Q: What is the target?

A: It is riboflavin kinase from a Parcubacteria group bacterium, possibly just one domain of the protein.

Q: What is the site like?

A: It spans helices, strands and loops, with hydrophobic patches among many charged side chains. All structures and binding outcomes here are computational estimates, and none has been measured.

Q: The binder is an antibody Fv, with heavy (HC) and light (LC) chains numbered sequentially. Residues without a chain label belong to the target.

The target sequence is: MHKIVKGVVQKGKGYAGTLGFPTVNIPLADDISGIFAARVTVKEGEAPYMAAVFADPKRKILEAHILDFEDDLVGQEIGIELFEKIRETEKFESEDDLRAAIAEDIKKVRRKL

The starting Fv is: VH: QVQLVQSGAEVKKPGSSVKVSCKASGGSLRSYIISWVRQAPGQGLEWMGWIIVRMGTTNYAQKFQGRVIITADESSNTAYMELNSLKSEDTAVYYCAKIKHYYESGSGPIILLGMGIWGQGTMVTVSS VL: DIVLTQTPLSLPVSLGDQASISCRSSQSLLDSDGDNPLHWYLQKPGQSPKLLIYKASDRASGVPDRFSGSGSGTDFTLKISRVEAEDLGVYFCSQGTEDTEITFGAGTKLELK

This is the structural model for those sequences.
Amino acid sequence: MHKIVKGVVQKGKGYAGTLGFPTVNIPLADDISGIFAARVTVKEGEAPYMAAVFADPKRKILEAHILDFEDDLVGQEIGIELFEKIRETEKFESEDDLRAAIAEDIKKVRRKL
Amino acid sequence: QVQLVQSGAEVKKPGSSVKVSCKASGGSLRSYIISWVRQAPGQGLEWMGWIIVRMGTTNYAQKFQGRVIITADESSNTAYMELNSLKSEDTAVYYCAKIKHYYESGSGPIILLGMGIWGQGTMVTVSS
Amino acid sequence: DIVLTQTPLSLPVSLGDQASISCRSSQSLLDSDGDNPLHWYLQKPGQSPKLLIYKASDRASGVPDRFSGSGSGTDFTLKISRVEAEDLGVYFCSQGTEDTEITFGAGTKLELK
């Protein structure tokens, strides 16, 4: 059973956007961690978007990079359906390694969904 | 090799401001977190604040909130610390330092690992 | 804010002695990854501080193996197995995260008897 989380998009720090992968954040009450393939419902009645989602229990958020989507959602309620975990969280010493890892996550999301 | 080279010593009057520069070489400032620490004569180390250069976000020690401005100029590969409304107690050596850090997945937390590279220090003397 | 208390404030030694410096934190520093972001610096007279130990026990590049760090939570120790003349100076512990202030202990002066 895939987990669905709804929440209002929060203003984040925007760091992933500076790496070329803008994200949206919603609250996460659960103790889920890792990188997930996901679908995001932005507007009710529209087809969902694919997403790579970082579930972060330290910050208590889901941080989603929505594929093929470029719009400001701050203050809007969205739904995130988490599918398979594609990897655990990792620590990276360089921005280039982090950027490459995120790019690989996106490739895996496209293959799964 | 990453190096941080600071501007020269300054003598200032009370009520004025000082702006200390910290030029990086051997790497791009954009990827750095630059911290500022001061040390009054014969005293310990006092953290003032840092900047995550890529984001332009700052974190200031409460003691200096409202008096300190930390900035970075990527085109000159230089960070700056400006301290306003100087008092004699602000007489100190001011250091810039690069914080060693890791990135966690996505835009998750940046994990700070201490100040691995330090500038040579800039003496600022505030006297009437 | 997190207060770091170093003991002793002055540590007279003879060359070749073992030296031990304590840093106690007002709050546990143990993070959710099992790491302690507690760092040690040496400042020699007239010089900038130099990072010796990060994450409680990891030696910085170029630091001799006679320096070791240990501890977790609230109690941390820097140990020097055999003091050399180049080790004299003031030792500071430090802590901080992205979301907190960085704080320093008051320093421990390692000096000849």

What happens with arginine in place of HC Met55 and tyrosine in place of HC His101?

A: The methionine packs against Lys13 and Tyr15, while the histidine grazes Glu93. The mutant is a poorer predicted binder, with no reliable pose. Arginine may sit badly beside the positive Lys13.

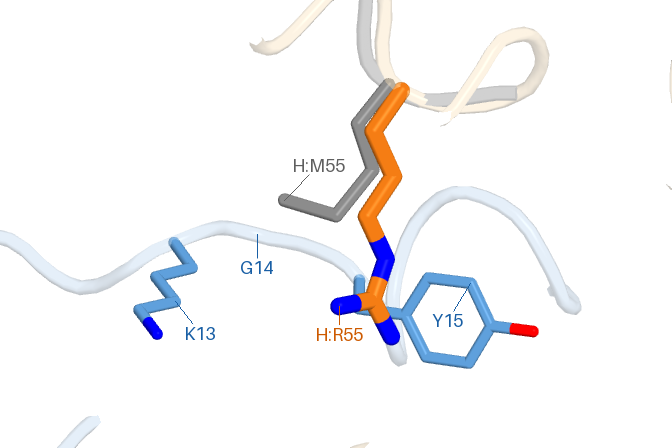
Arginine in place of HC Met55, overlaid on the earlier pose near Lys13 and Tyr15, with the old side chain gray, the new one orange and target residues blue. Dashes in these pictures mark polar contacts in a single prediction; the text goes by what most predictions agree on, which may be fewer bonds.

Q: What about alanine in place of HC Ser107 and glutamate in place of LC Asp33?

A: The serine touches Tyr15 and Ala16 and hydrogen-bonds to Glu63; the aspartate forms salt bridges with Lys58 and Lys91. Predicted binding is reduced. The pose is uncertain, but the missing hydroxyl or the longer acid could be responsible.

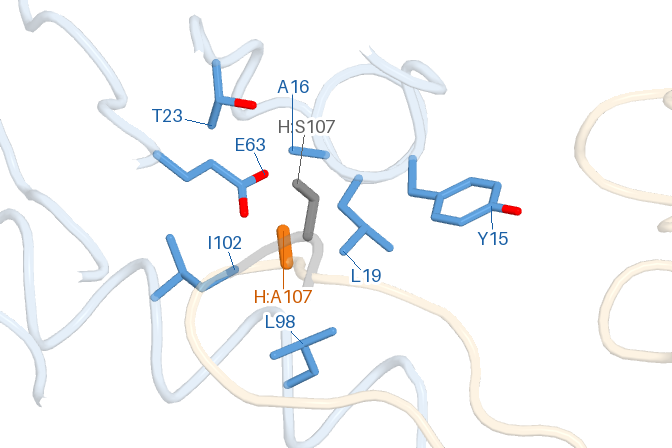
Alanine in place of HC Ser107, near Tyr15, Ala16 and Glu63.

Q: And glycine in place of HC Tyr103, with valine in place of HC Gly106?

A: The tyrosine, in CDR-H3, lies against Tyr15, Phe92, Ser94, Glu95 and Leu98, hydrogen-bonding to Glu95 and the Phe92 backbone. The glycine skims Phe54, Leu98 and Ile102. The pair is predicted to be severely damaging, and no dependable pose emerges. Removing the ring probably strips away an anchor, and valine may crowd its neighbors.

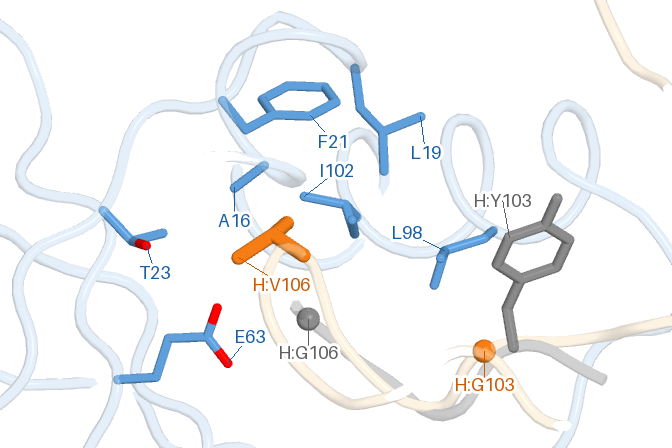
Glycine in place of HC Tyr103 and valine in place of HC Gly106, with Ala16, Glu63, Leu98 and Ile102.

Q: How do threonine in place of HC Ser107 and proline in place of LC Glu98 fare?

A: The serine bonds to Glu63, and the glutamate pairs with Lys13. These replacements are predicted to weaken binding and leave the pose unresolved. Proline removes a charge and may distort CDR-L3, while threonine adds a branch that may not fit.

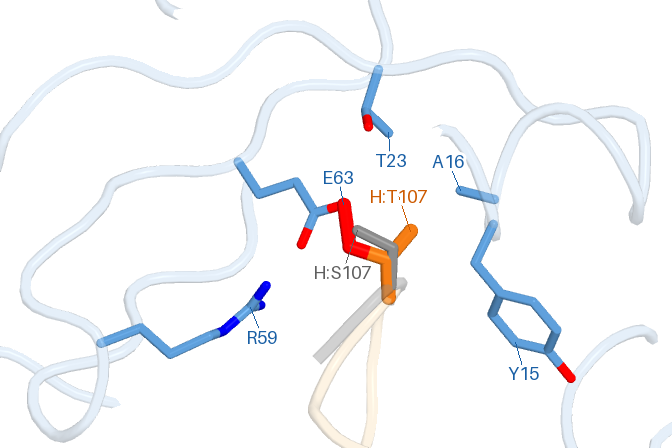
Threonine in place of HC Ser107, near Tyr15, Arg59 and Glu63.

Q: What of glycine in place of HC Ser105 and asparagine in place of LC Asp33?

A: This serine contacts Ile35, Phe54 and Thr89 and hydrogen-bonds to Arg87 and the Glu90 backbone. The aspartate bridges Lys58 and Lys91. The result is a poorer predicted binder without a trustworthy pose, plausibly because both replacements give up polar attractions.

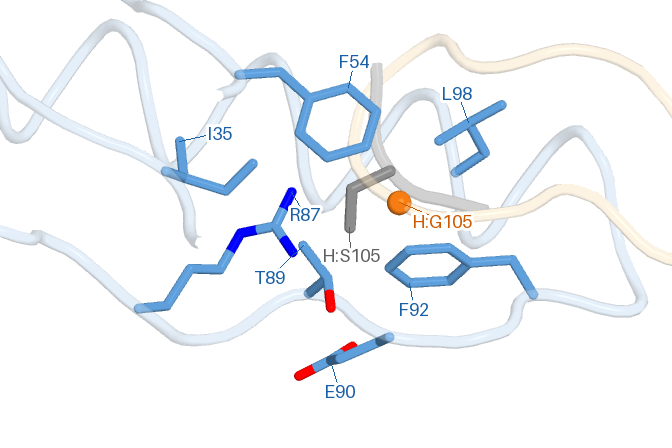
Glycine in place of HC Ser105, near Phe54, Arg87 and Glu90.

Q: Take threonine in place of HC Arg30 and glutamate in place of HC Arg54.

A: HC Arg30 only brushes Thr18 and Glu95. HC Arg54 rests on Tyr15, Thr18 and Leu19, bonds to the Thr18 backbone and forms a salt bridge with Glu95. Predicted binding is sharply reduced. No pose is convincing, but an acid facing Glu95 would likely be repelled.

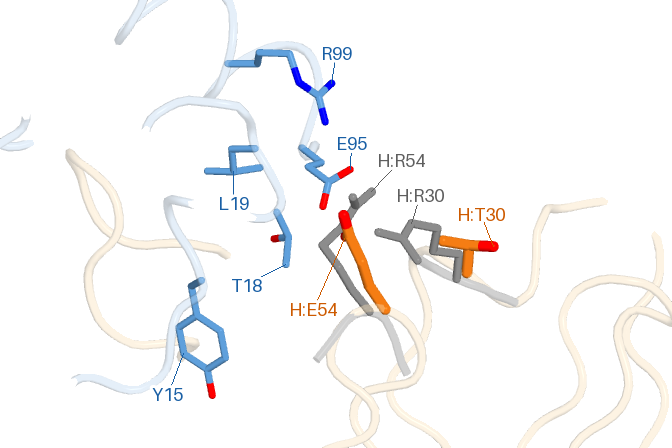
Threonine in place of HC Arg30 and glutamate in place of HC Arg54, near Thr18 and Glu95.

Q: What about histidine in place of HC Tyr103 and phenylalanine in place of LC Asp33?

A: The tyrosine sits among Tyr15, Phe92 and Leu98, and the aspartate pairs with Lys58 and Lys91. This is a much poorer predicted binder, with no settled pose. The smaller ring may fill the space poorly, and phenylalanine cannot form salt bridges.

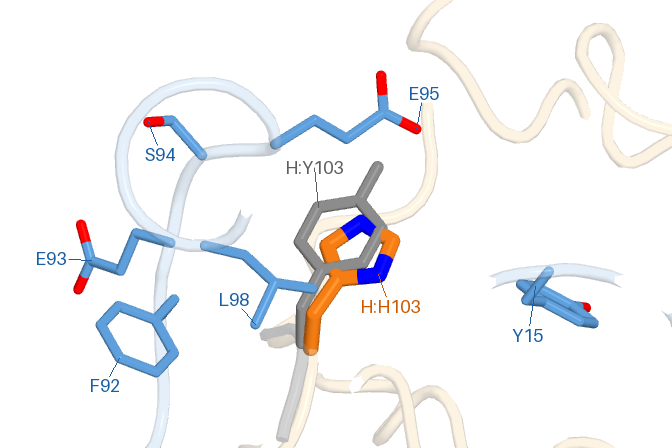
Histidine in place of HC Tyr103, near Tyr15, Phe92 and Glu95.

Q: And glutamate in place of HC Ser105, with serine in place of HC Gly106?

A: The original serine hydrogen-bonds to Arg87, and the glycine makes only glancing contacts. The pair is predicted to strengthen binding greatly and becomes the current lead. HC Glu105 forms a salt bridge with Arg87 while packing against Ile35, Phe54, Thr89 and Leu98. HC Ser106 takes over the Glu63 hydrogen bond from HC Ser107, and HC Tyr103 loses its bond to Glu95. The new charge pair probably helps, though neither replacement is tested alone.

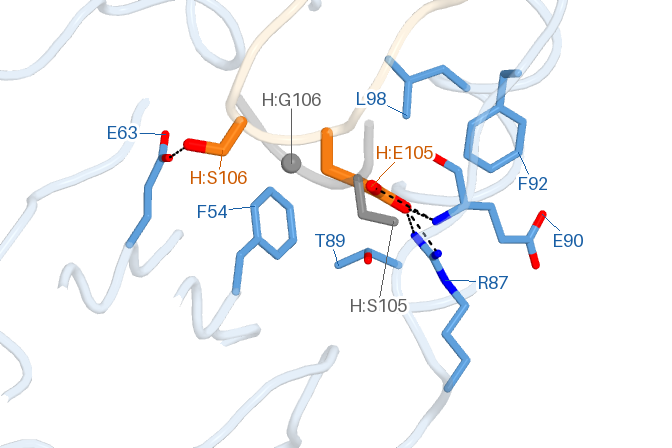
Glutamate in place of HC Ser105 and serine in place of HC Gly106, near Phe54, Glu63 and Arg87.

Q: From there, what do aspartate in place of HC Glu105 and aspartate in place of HC Gly108 do?

A: The glutamate pairs with Arg87, and the glycine grazes Tyr15. Predicted binding is reduced relative to the current lead. HC Asp105 keeps the salt bridge but loses packing on Thr89 and Leu98, while HC Asp108 hardly reaches Lys13 and Arg59. Length may matter as well as charge at HC 105.

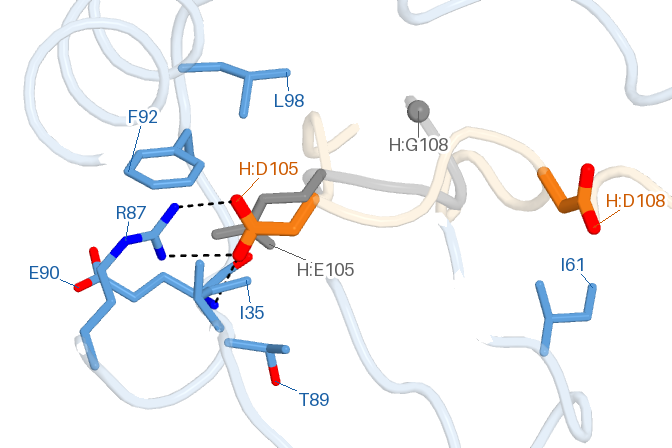
Aspartates in place of HC Glu105 and HC Gly108, with Ile35, Arg87, Thr89 and Leu98.

Q: What about glutamate in place of HC Tyr102 and asparagine in place of LC Asp33?

A: The tyrosine covers Lys91, Phe92 and Glu93, and the aspartate now pairs with Lys91 alone. The combination is predicted to be damaging. HC Glu102 lands near Glu93, suggesting repulsion, and LC Asn33 trades the salt bridge for a hydrogen bond to Lys58.

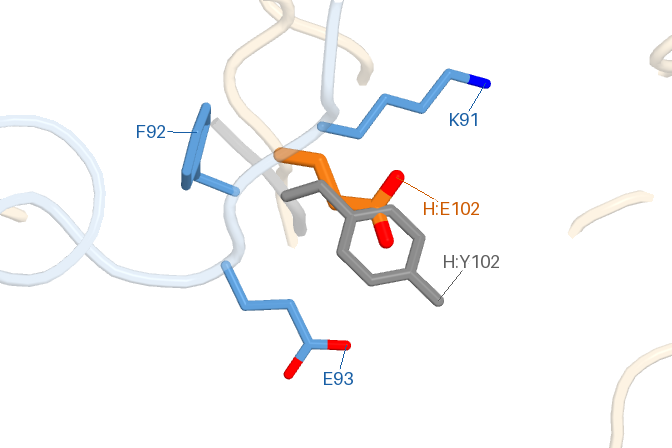
Glutamate in place of HC Tyr102, beside Lys91, Phe92 and Glu93.

Q: And valine in place of HC Arg54, with glycine in place of LC Asp33?

A: The arginine bonds to Thr18 and Glu95, and the aspartate to Lys91. The mutant is a poorer predicted binder. Valine merely touches Glu95, glycine scarcely meets Lys58, and LC Asp35 also loses Lys91. The lost charge pairs are the likely cost.

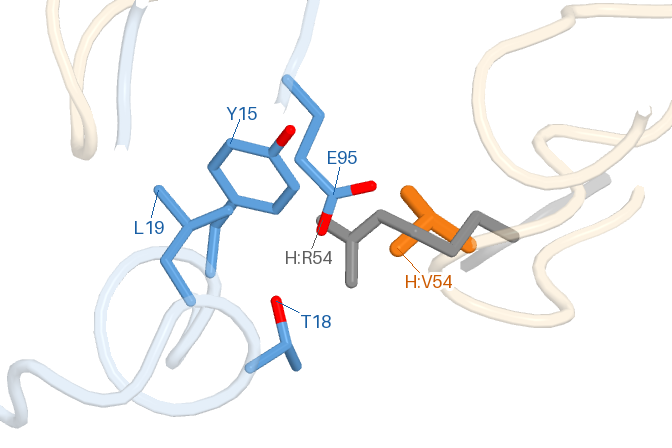
Valine in place of HC Arg54, near Thr18 and Glu95.

Q: How about leucine in place of HC Tyr102 and tyrosine in place of HC Ser107?

A: The old tyrosine lies along Lys91 to Glu93, while the serine now only skims Lys13 and Arg59. This is predicted to weaken binding. Leucine keeps Lys91 and Glu93, and HC Tyr107 packs on Thr23, Phe54 and Glu63, with a backbone hydrogen bond to Arg59. These contacts do not explain the decline.

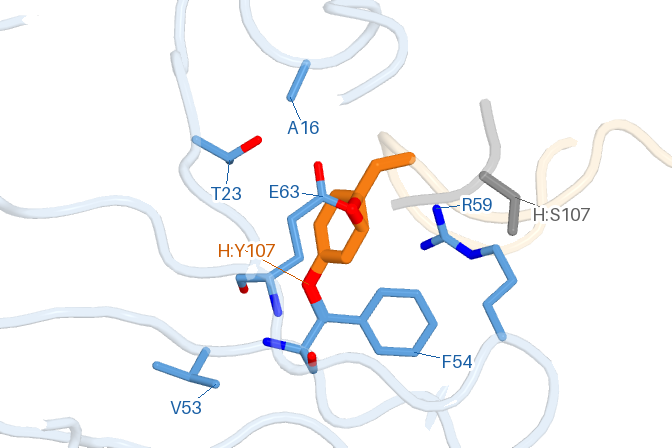
Tyrosine in place of HC Ser107, near Thr23, Phe54 and Glu63, with the old binder overlaid on the new pose.

Q: What follows from threonine in place of HC Ser107 and glutamine in place of LC Asp33?

A: The serine makes little contact, and the aspartate pairs with Lys91. Predicted binding is greatly reduced, with no credible pose. Lost charge and added bulk may both contribute.

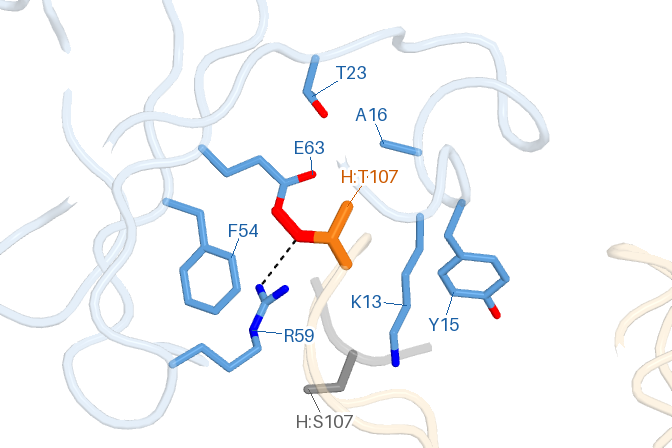
Threonine in place of HC Ser107, near Lys13, Arg59 and Glu63.

Q: And tyrosines in place of HC His101 and HC Ser107?

A: The histidine brushes Glu93, and the serine Lys13 and Arg59. The mutant is a far poorer predicted binder whose pose is unclear. Such light contacts explain little, though the large rings might reshape CDR-H3.

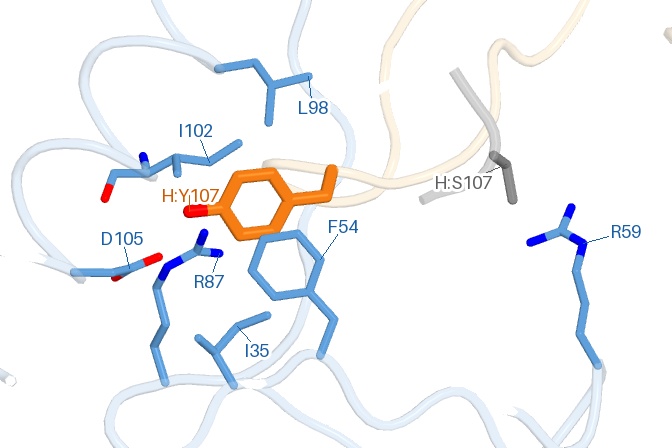
Tyrosine in place of HC Ser107, overlaid on the earlier pose near Phe54, Arg59 and Arg87.

Q: What about leucine in place of HC Tyr102 and tyrosine in place of LC Asp35?

A: The tyrosine contacts Lys91, Phe92 and Glu93, and the aspartate forms a salt bridge with Lys91. Predicted binding is improved, making this the current lead. Both new side chains pack on Lys91, and leucine retains Glu93. HC Tyr103 regains Tyr15, and LC Glu98 regains Lys13. Covering the lysine's hydrocarbon stem may help, but leucine also appears in a poorer mutant, and neither replacement is isolated.

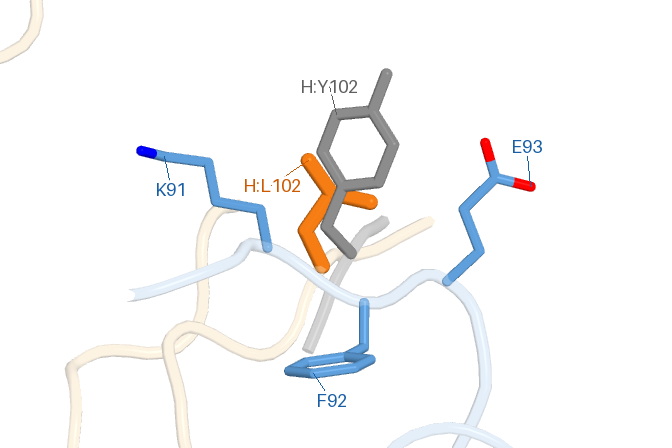
Leucine in place of HC Tyr102, beside Lys91, Phe92 and Glu93.

Q: And tyrosine in place of HC Thr57, with serine in place of HC Glu105?

A: The threonine has no consistent contact; the glutamate pairs with Arg87 and packs on Ile35, Phe54 and Thr89. The pair is predicted to be highly damaging. Tyrosine reaches Lys13, while serine keeps Phe54 and the Glu90 backbone but loses Arg87, Ile35 and Thr89. That loss probably matters, although the tyrosine could share the blame.

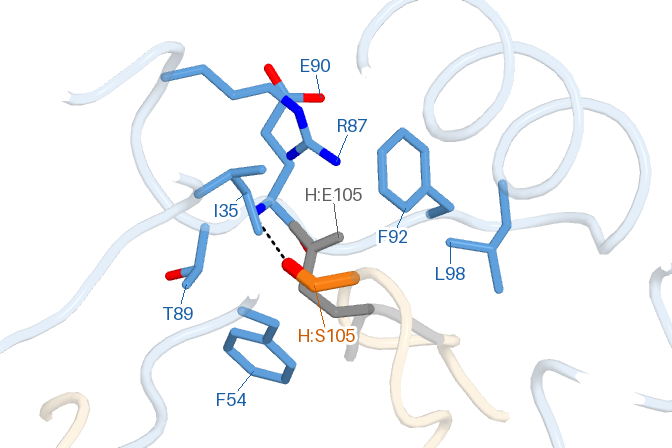
Serine in place of HC Glu105, near Ile35, Phe54, Arg87 and Thr89.

Q: Which design is best overall?

A: The one carrying HC Leu102, HC Glu105, HC Ser106 and LC Tyr35. It is a far better predicted binder than the start, with moderate confidence in its modelled interface.

Its sequence is: VH: QVQLVQSGAEVKKPGSSVKVSCKASGGSLRSYIISWVRQAPGQGLEWMGWIIVRMGTTNYAQKFQGRVIITADESSNTAYMELNSLKSEDTAVYYCAKIKHLYEESSGPIILLGMGIWGQGTMVTVSS VL: DIVLTQTPLSLPVSLGDQASISCRSSQSLLDSDGYNPLHWYLQKPGQSPKLLIYKASDRASGVPDRFSGSGSGTDFTLKISRVEAEDLGVYFCSQGTEDTEITFGAGTKLELK

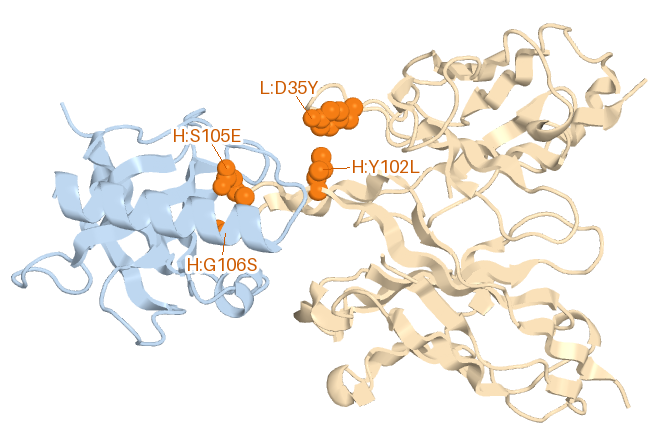
The final complex, with the target pale blue, the binder pale orange and side chains that differ from the start as orange spheres.

Q: What does this target want from a binder?

A: The predictions favor a CDR-H3 with tyrosine at HC 103 against Tyr15 and Phe92, glutamate at HC 105 reaching Arg87, and serine at HC 106 bonding to Glu63. Around it, they favor arginine at HC 54 for Glu95, and acids at HC 104, LC 33 and LC 98 for Lys58, Lys91 and Lys13. Leucine at HC 102 and tyrosine at LC 35 suit Lys91 together.

They disfavor acids facing Glu93 or Glu95, smaller residues at HC 103 or HC 105, and replacing HC Ser107 or LC Asp33. Because every mutant carries paired replacements, these single-position preferences remain inferences.